The target is a copper-binding protein from Azospira inquinata, or possibly one domain of it. Its site comprises a methionine-rich stretch of strand and loop, together with a neighbouring turn bearing two glutamates.

Target sequence: MSPIPIAGQGTVPAESEAPAIPALIRKVDIAKARVMLTHAPVPSLHMSAMTMYFPVKDPAQLQGLKPGMKVQVVFSEREGRVEVAGIRAEE

The binder is a nanobody that starts as: QVQLVESGGGLVQPGRSLRLSCAASGYTIRLFTLAWYRQAPGKQRELVASISTGGSTNYADSVKGRFTISRDNGKNTVYLQMNSLKPEDTAVYYCNVEGSIYWGQGTQVTVSS

Backbone model:
Amino acid sequence: MSPIPIAGQGTVPAESEAPAIPALIRKVDIAKARVMLTHAPVPSLHMSAMTMYFPVKDPAQLQGLKPGMKVQVVFSEREGRVEVAGIRAEE
Amino acid sequence: QVQLVESGGGLVQPGRSLRLSCAASGYTIRLFTLAWYRQAPGKQRELVASISTGGSTNYADSVKGRFTISRDNGKNTVYLQMNSLKPEDTAVYYCNVEGSIYWGQGTQVTVSS
């Protein structure tokens, strides 16, 4: 009788303690390292629900993402610009 | 709802000035590069001026020295001061935000005697 391990260990979420925001992928632009998202409101950044391209902090996070996928997104501000700090498909 | 509303266009004589405004709603402009574009009849939309979040500006050669882009983050508004207007500046002017798919109706600028 073993306790179930806690899922989600081993990633580095400290910089992204901001809430994950539900979104729908509209387009993925690998060449420009950006993703078009229809996302829920982001009150901490004064953003309503919208559809826009956002740059992605780590372009490798775009691997395997396709239009139509539902995702959880962490936005951050870096150098005065909004970017996707983390993005993961919903299970 | 994201919205961009351009205003300040009109009919003016060559050599006169106009000041365009673009009011944004649904997000703060502070976090984005902003730009003005224009489209004359039968031509492709072209970049006129841009301003980064840090305030760095860039201009098309045809307007350099005559036009000035600025931003007021507190009013969520971007401006285009257009001096020494020429007939070649006649176009519909649009503002936009880097990465946005949203375009407003634009504001018409007509420079004619």

All the structures and binding effects described here are computed, and none has been measured.

In the starting model, CDR1 lies against the target's His46 to Met52 segment, CDR3 runs along the strand from Thr51 to Tyr53, and CDR2 reaches the turn between Glu77 and Val82. Each mutant is made from the working design, meaning the best one so far.

We begin with Leu31→His in CDR1, where the leucine touches target Leu45, Glu77 and Val82. The swap is predicted to leave an about equally good binder, so leucine stays. Histidine hydrogen-bonds to Glu77 and the Gly80 backbone but gives up Leu45, and the gains may simply offset the loss.

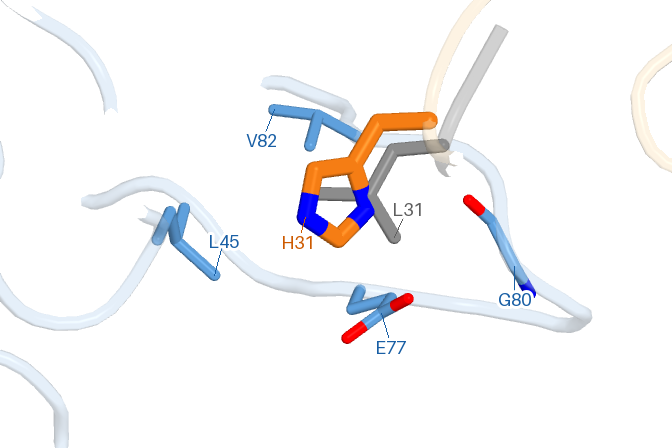
Leu31→His, with the old side chain gray, the new one orange, and target Leu45, Glu77, Gly80 and Val82 blue. Only one of the repeated predictions is pictured each time, with dashes for its possible hydrogen bonds; the description keeps to bonds found in a majority of the models.

Tyr27→Arg replaces a CDR1 ring resting on target Met47 and Met50. One would expect this mutant to bind far more weakly than the working design, and it is dropped. It has no reliably modelled position on the target, plausibly because a charge sits poorly among methionines.

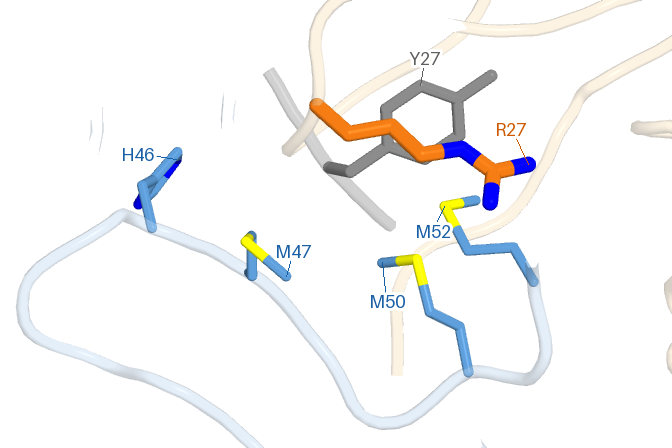
Tyr27→Arg beside target His46, Met47, Met50 and Met52.

Tyr102→Phe alters a CDR3 residue that lies against target Thr51 and hydrogen-bonds to its backbone. After this mutation the predicted affinity is lower, so tyrosine is retained. The binding geometry becomes uncertain, but since only the hydroxyl is removed, its hydrogen bond probably matters.

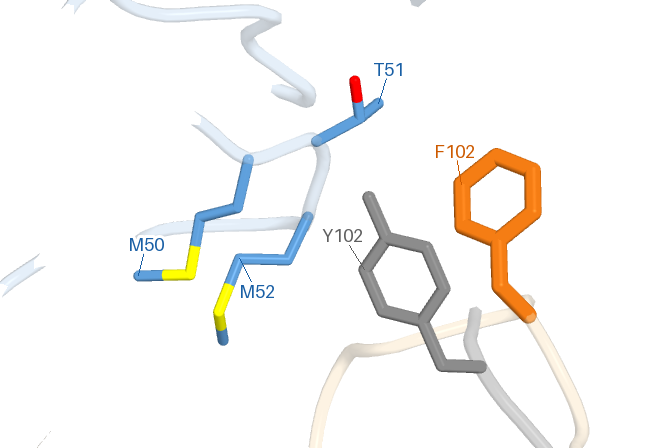
Tyr102→Phe beside target Met50, Thr51 and Met52.

In CDR2, Thr53→Trp changes a residue that touches only target Gly80. It shifts computed binding favorably and enters the working design. Tryptophan covers both Gly80 and Arg81 and hydrogen-bonds to the Glu79 backbone. Glycine leaves the turn's main chain exposed, which likely suits a broad, flat ring.

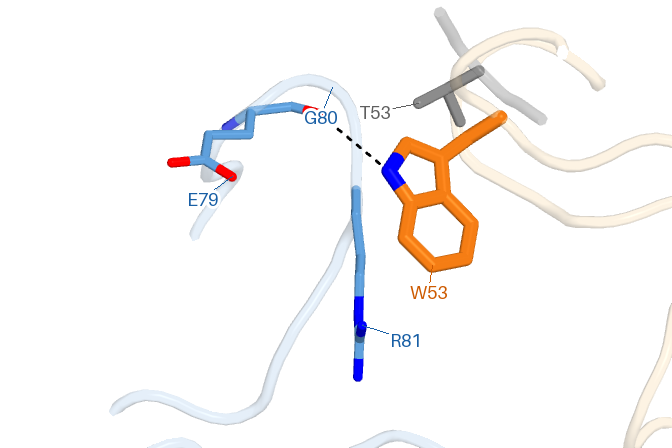
Thr53→Trp beside target Glu79, Gly80 and Arg81.

Next is Tyr27→Val, at a point where the tyrosine only grazes target His46, Met47 and Met50. This mutant is predicted to bind more avidly than the working design and replaces it. Valine settles against Met50, and binder Ser100 picks up contact with target Met52. A compact nonpolar group may let the loops seat more closely in this background.

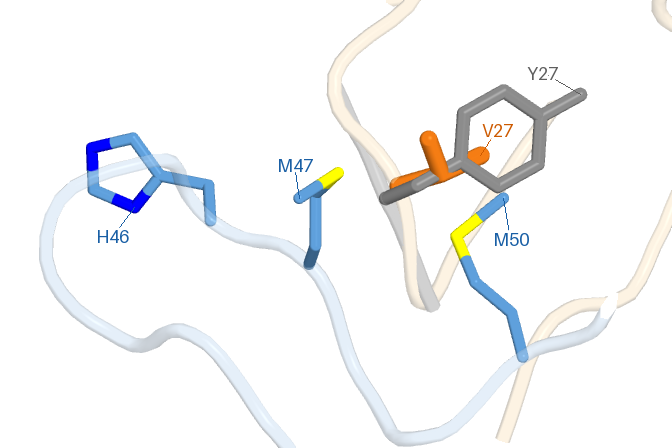
Tyr27→Val beside target His46, Met47 and Met50.

Leu31→His now comes up again, with the leucine touching target Glu77 and Val82. Swapping it in gives a stronger predicted binder, and it is kept. Histidine holds both contacts and adds a hydrogen bond to the Gly80 backbone. With no Leu45 contact left to surrender, the same mutation may now be a net gain.

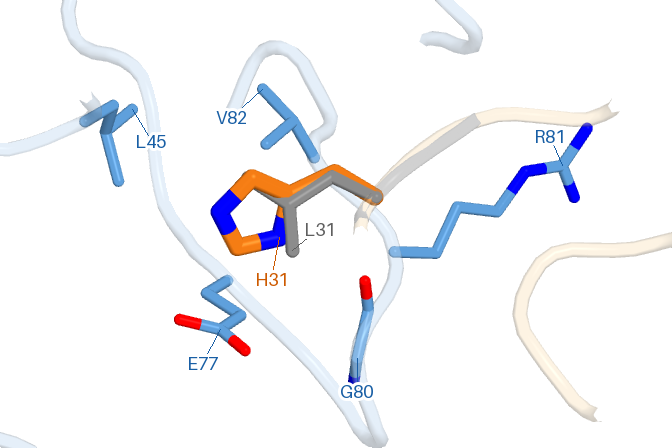
Leu31→His among target Leu45, Glu77, Gly80, Arg81 and Val82.

Phe32→Ile concerns a CDR1 ring nestled among target Met47, Met52, Phe54 and Val82. The mutant is expected to bind more weakly and is set aside. Isoleucine reaches only Met52, and binder Ile101 loses its main-chain hydrogen bond to target Thr51. The ring appears to span this hydrophobic patch in a way the shorter, branched side chain cannot.

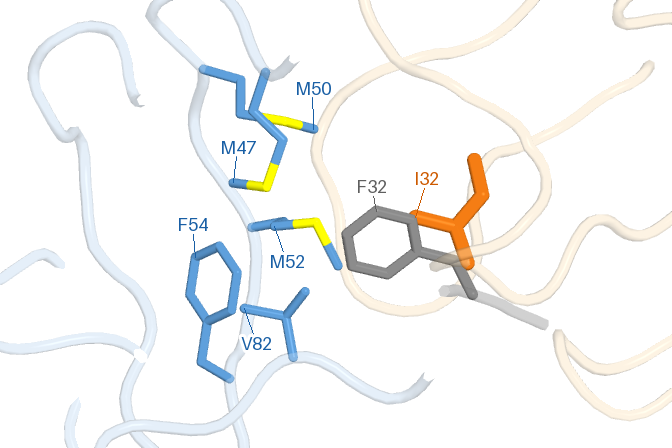
Phe32→Ile among target Met47, Met50, Met52, Phe54 and Val82.

Thr28→Pro, Phe32→Asp and Trp53→Phe come together. Thr28, in CDR1, touches target His46 and pairs with its backbone, while Phe32 occupies the hydrophobic patch and Trp53 covers the turn. Predicted affinity afterwards is much lower, and none is kept. The model cannot place this mutant with confidence. A carboxylate in the patch is a likely culprit, though proline also removes a backbone NH, and the effects cannot be separated.

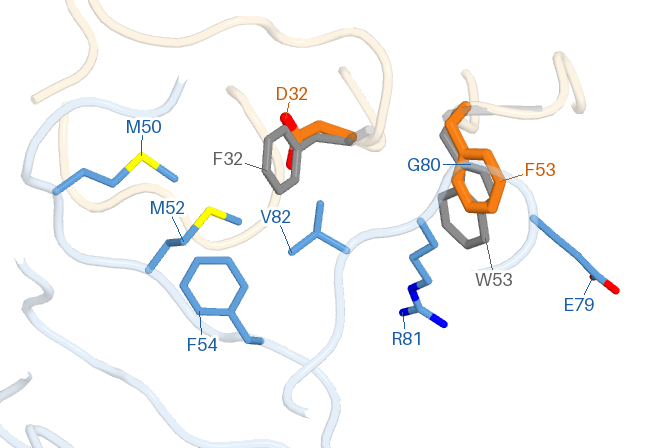
Phe32→Asp and Trp53→Phe, laid onto the earlier design's pose, near target Met52, Phe54, Gly80 and Val82.

Trp53→Thr restores the starting residue where tryptophan lies on target Gly80 and Arg81 and bonds to the Glu79 backbone. Placed in the working design, it shifts computed binding very unfavorably, so tryptophan stays. Threonine still touches Gly80 and Arg81, and binder His31 gains a hydrogen bond to target Glu77. Evidently these do not make up for the ring's broad surface and its Glu79 bond.

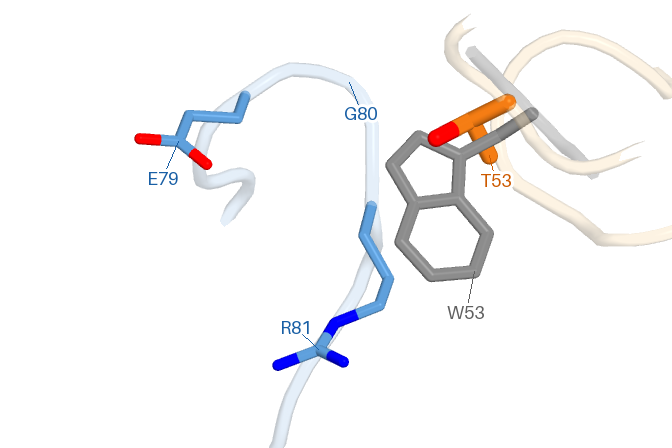
Trp53→Thr beside target Glu79, Gly80 and Arg81.

Another mutant combines Val27→Tyr, Leu34→Met and Gly54→Arg. Val27 touches target Met50, whereas Leu34 in CDR1 and Gly54 in CDR2 make no lasting contact. It is predicted to bind more avidly, and all three carry forward. Tyr27 keeps Met50, Met34 stays clear of the target, and Arg54 forms a salt bridge with target Glu79. That charge pair is a tempting explanation, but no mutant isolates it.

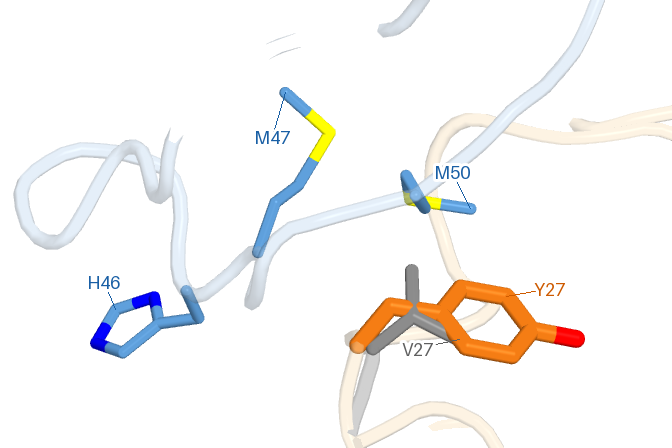
Val27→Tyr beside target His46, Met47 and Met50.

Gly26→Asn, Phe32→Ile and Tyr102→Lys span two loops. Gly26 hydrogen-bonds through its backbone to target Ser48, Phe32 fills the patch, and Tyr102 engages target Met50 and Thr51. Swapping them in leaves a far weaker predicted binder, which is discarded. No dependable complex emerges. Ile32 was already unfavorable alone, and losing the tyrosine or the glycine's backbone freedom may add to the cost.

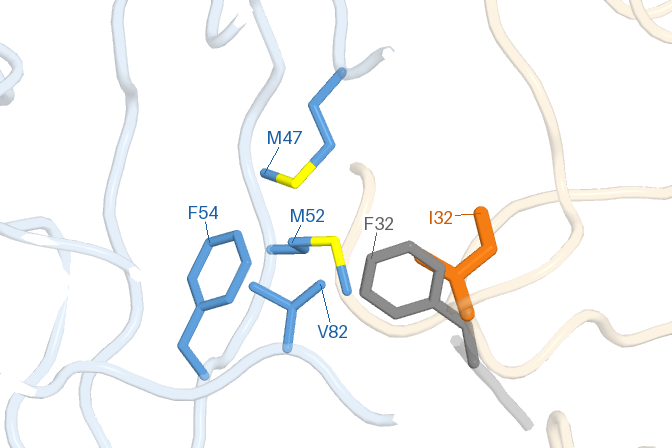
Phe32→Ile among target Met47, Met52, Phe54 and Val82.

Ser100→Thr adds a methyl group to a CDR3 residue touching target Met52. One would expect much weaker binding from this mutant, so serine remains. Threonine keeps Met52 and gains a hydrogen bond to the Thr51 backbone, but binder Ile101 loses its own bond there, and binder Phe32 parts from target Val82. The extra branch probably nudges CDR3 out of alignment with the strand.

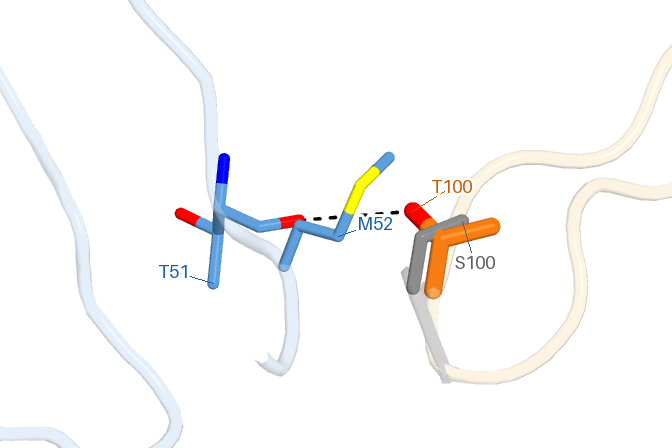
Ser100→Thr beside target Thr51 and Met52.

Phe32→Leu, Arg54→Thr and Gly99→Asn change the ring in the patch, the partner of target Glu79, and a CDR3 glycine paired with the backbone of target Tyr53. Computed affinity is then far lower, and the working design stands. Asn99 keeps that pairing, leans on Tyr53 and bonds to target Arg34. However, Leu32 reaches only Met52, Thr54 hardly meets Glu79, and binder residues 26, 28 and 101 lose main-chain bonds. An underfilled patch could contribute to this general loosening.

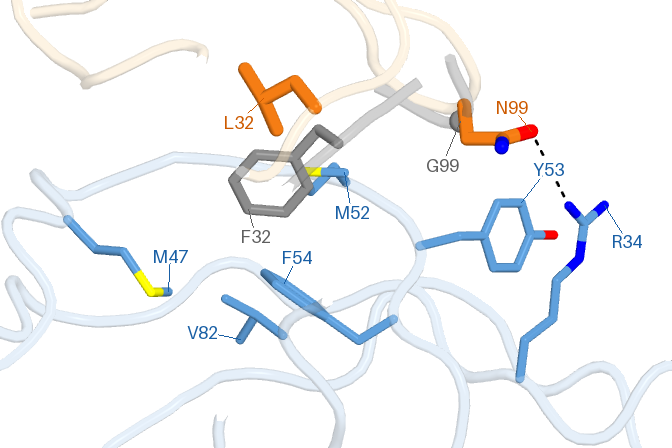
Gly99→Asn and Phe32→Leu with target Arg34, Met47, Met52, Tyr53, Phe54 and Val82.

Phe32→Glu, Glu98→Tyr and Ile101→Tyr involve the patch residue and two in CDR3, where Glu98 brushes target Met52 and Ile101 touches and pairs with target Thr51. Together they shift predicted binding sharply for the worse and are not adopted. The modelled placement is too uncertain to read, though burying a charge at position 32 is again suspect.

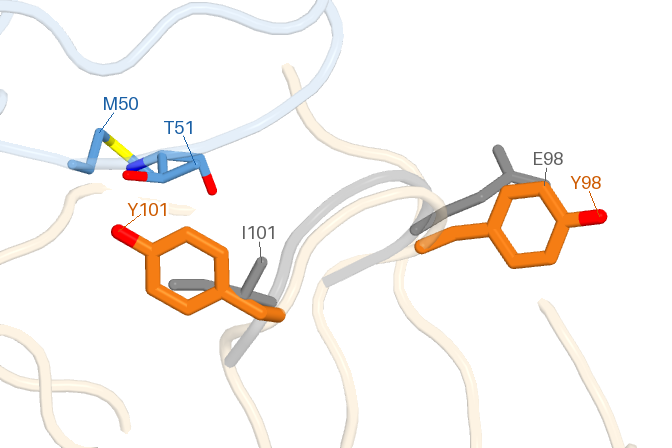
Ile101→Tyr and Glu98→Tyr, laid onto the earlier design's pose, near target Met50 and Thr51.

Thr28→Tyr, Trp53→Phe and Ile101→Val replace residues contacting target His46, the turn and Thr51, respectively. This mutant is predicted to bind about as well as the working design, which stays unchanged. Tyr28 touches His46 without the backbone bond, Phe53 covers Gly80 and Arg81 without bonding to Glu79, and Val101 behaves like isoleucine. Unless the effects cancel, aromatic surface at binder position 53 seems to matter more than its hydrogen bond.

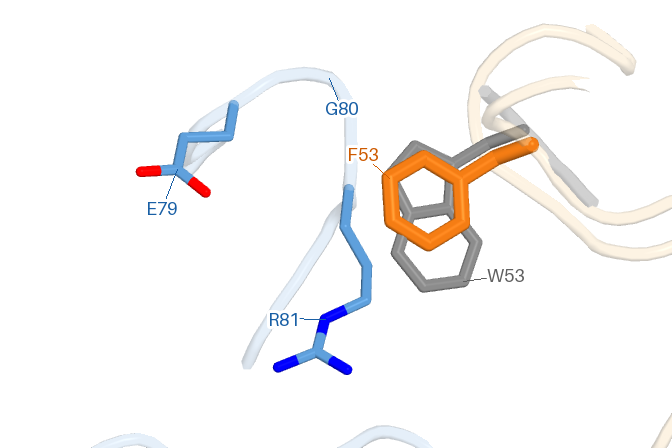
Trp53→Phe beside target Glu79, Gly80 and Arg81.

In Thr28→Arg, His31→Phe and Arg54→Asn, the threonine pairs with target His46, the histidine contacts Glu77, Val82 and the Gly80 backbone, and the arginine bridges to Glu79. The swaps yield a stronger predicted binder and are kept. Arg28 rests on His46 and Phe31 on Glu77 and Val82, while Asn54 makes no steady contact. The old residues' polar bonds disappear, as does the one from Trp53 to Glu79. Better nonpolar burial might compensate, but the contacts do not explain the gain.

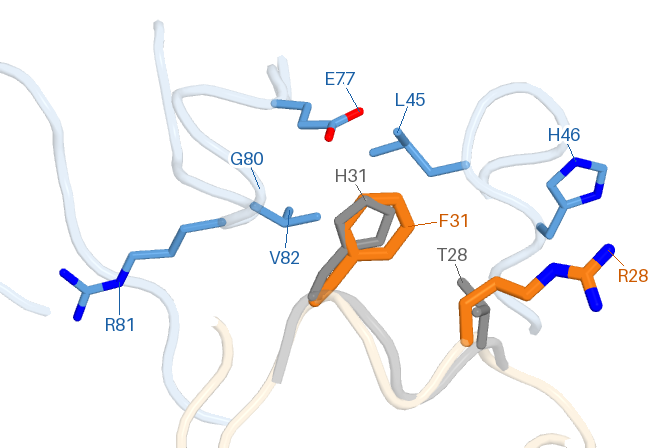
His31→Phe and Thr28→Arg with target Leu45, His46, Glu77, Gly80, Arg81 and Val82.

That mutant is the best overall and is predicted to bind far better than the start, from which it differs by Thr28→Arg, Leu31→Phe, Leu34→Met, Thr53→Trp and Gly54→Asn.

Its sequence is: QVQLVESGGGLVQPGRSLRLSCAASGYRIRFFTMAWYRQAPGKQRELVASISWNGSTNYADSVKGRFTISRDNGKNTVYLQMNSLKPEDTAVYYCNVEGSIYWGQGTQVTVSS

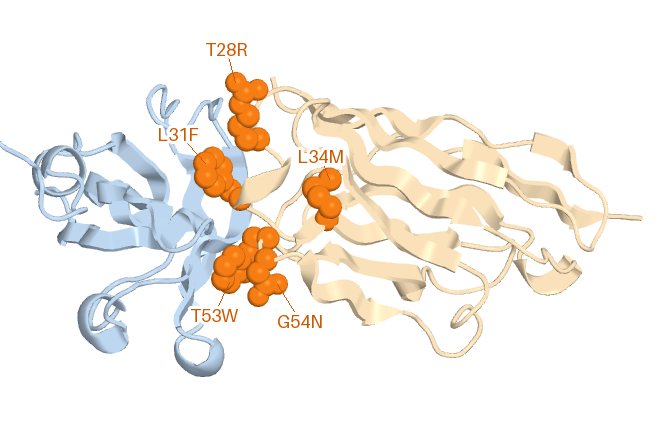
The final complex, with the target pale blue, the binder pale orange and side chains that differ from the start as orange spheres.

Against this target, the predictions favor aromatic packing supported by main-chain pairing. They prefer binder Phe32 in the patch of target Met47, Met52, Phe54 and Val82, and a broad ring at binder position 53 over the turn, with tryptophan best supported. Position 31 accommodates histidine or phenylalanine against target Glu77 and Val82, and position 27 takes valine or tyrosine against target Met50. The favored designs keep Tyr102 with its hydroxyl, a small Ser100, and the backbone bonds from binder Gly26, Gly99 and Ile101 to target Ser48, Tyr53 and Thr51. Binder positions 28 and 54 look more permissive, and a salt bridge to target Glu79 appears optional. The predictions argue against arginine at 27, aliphatic or acidic replacements at 32, and threonine at 53 or 100, even where a new hydrogen bond comes with the change.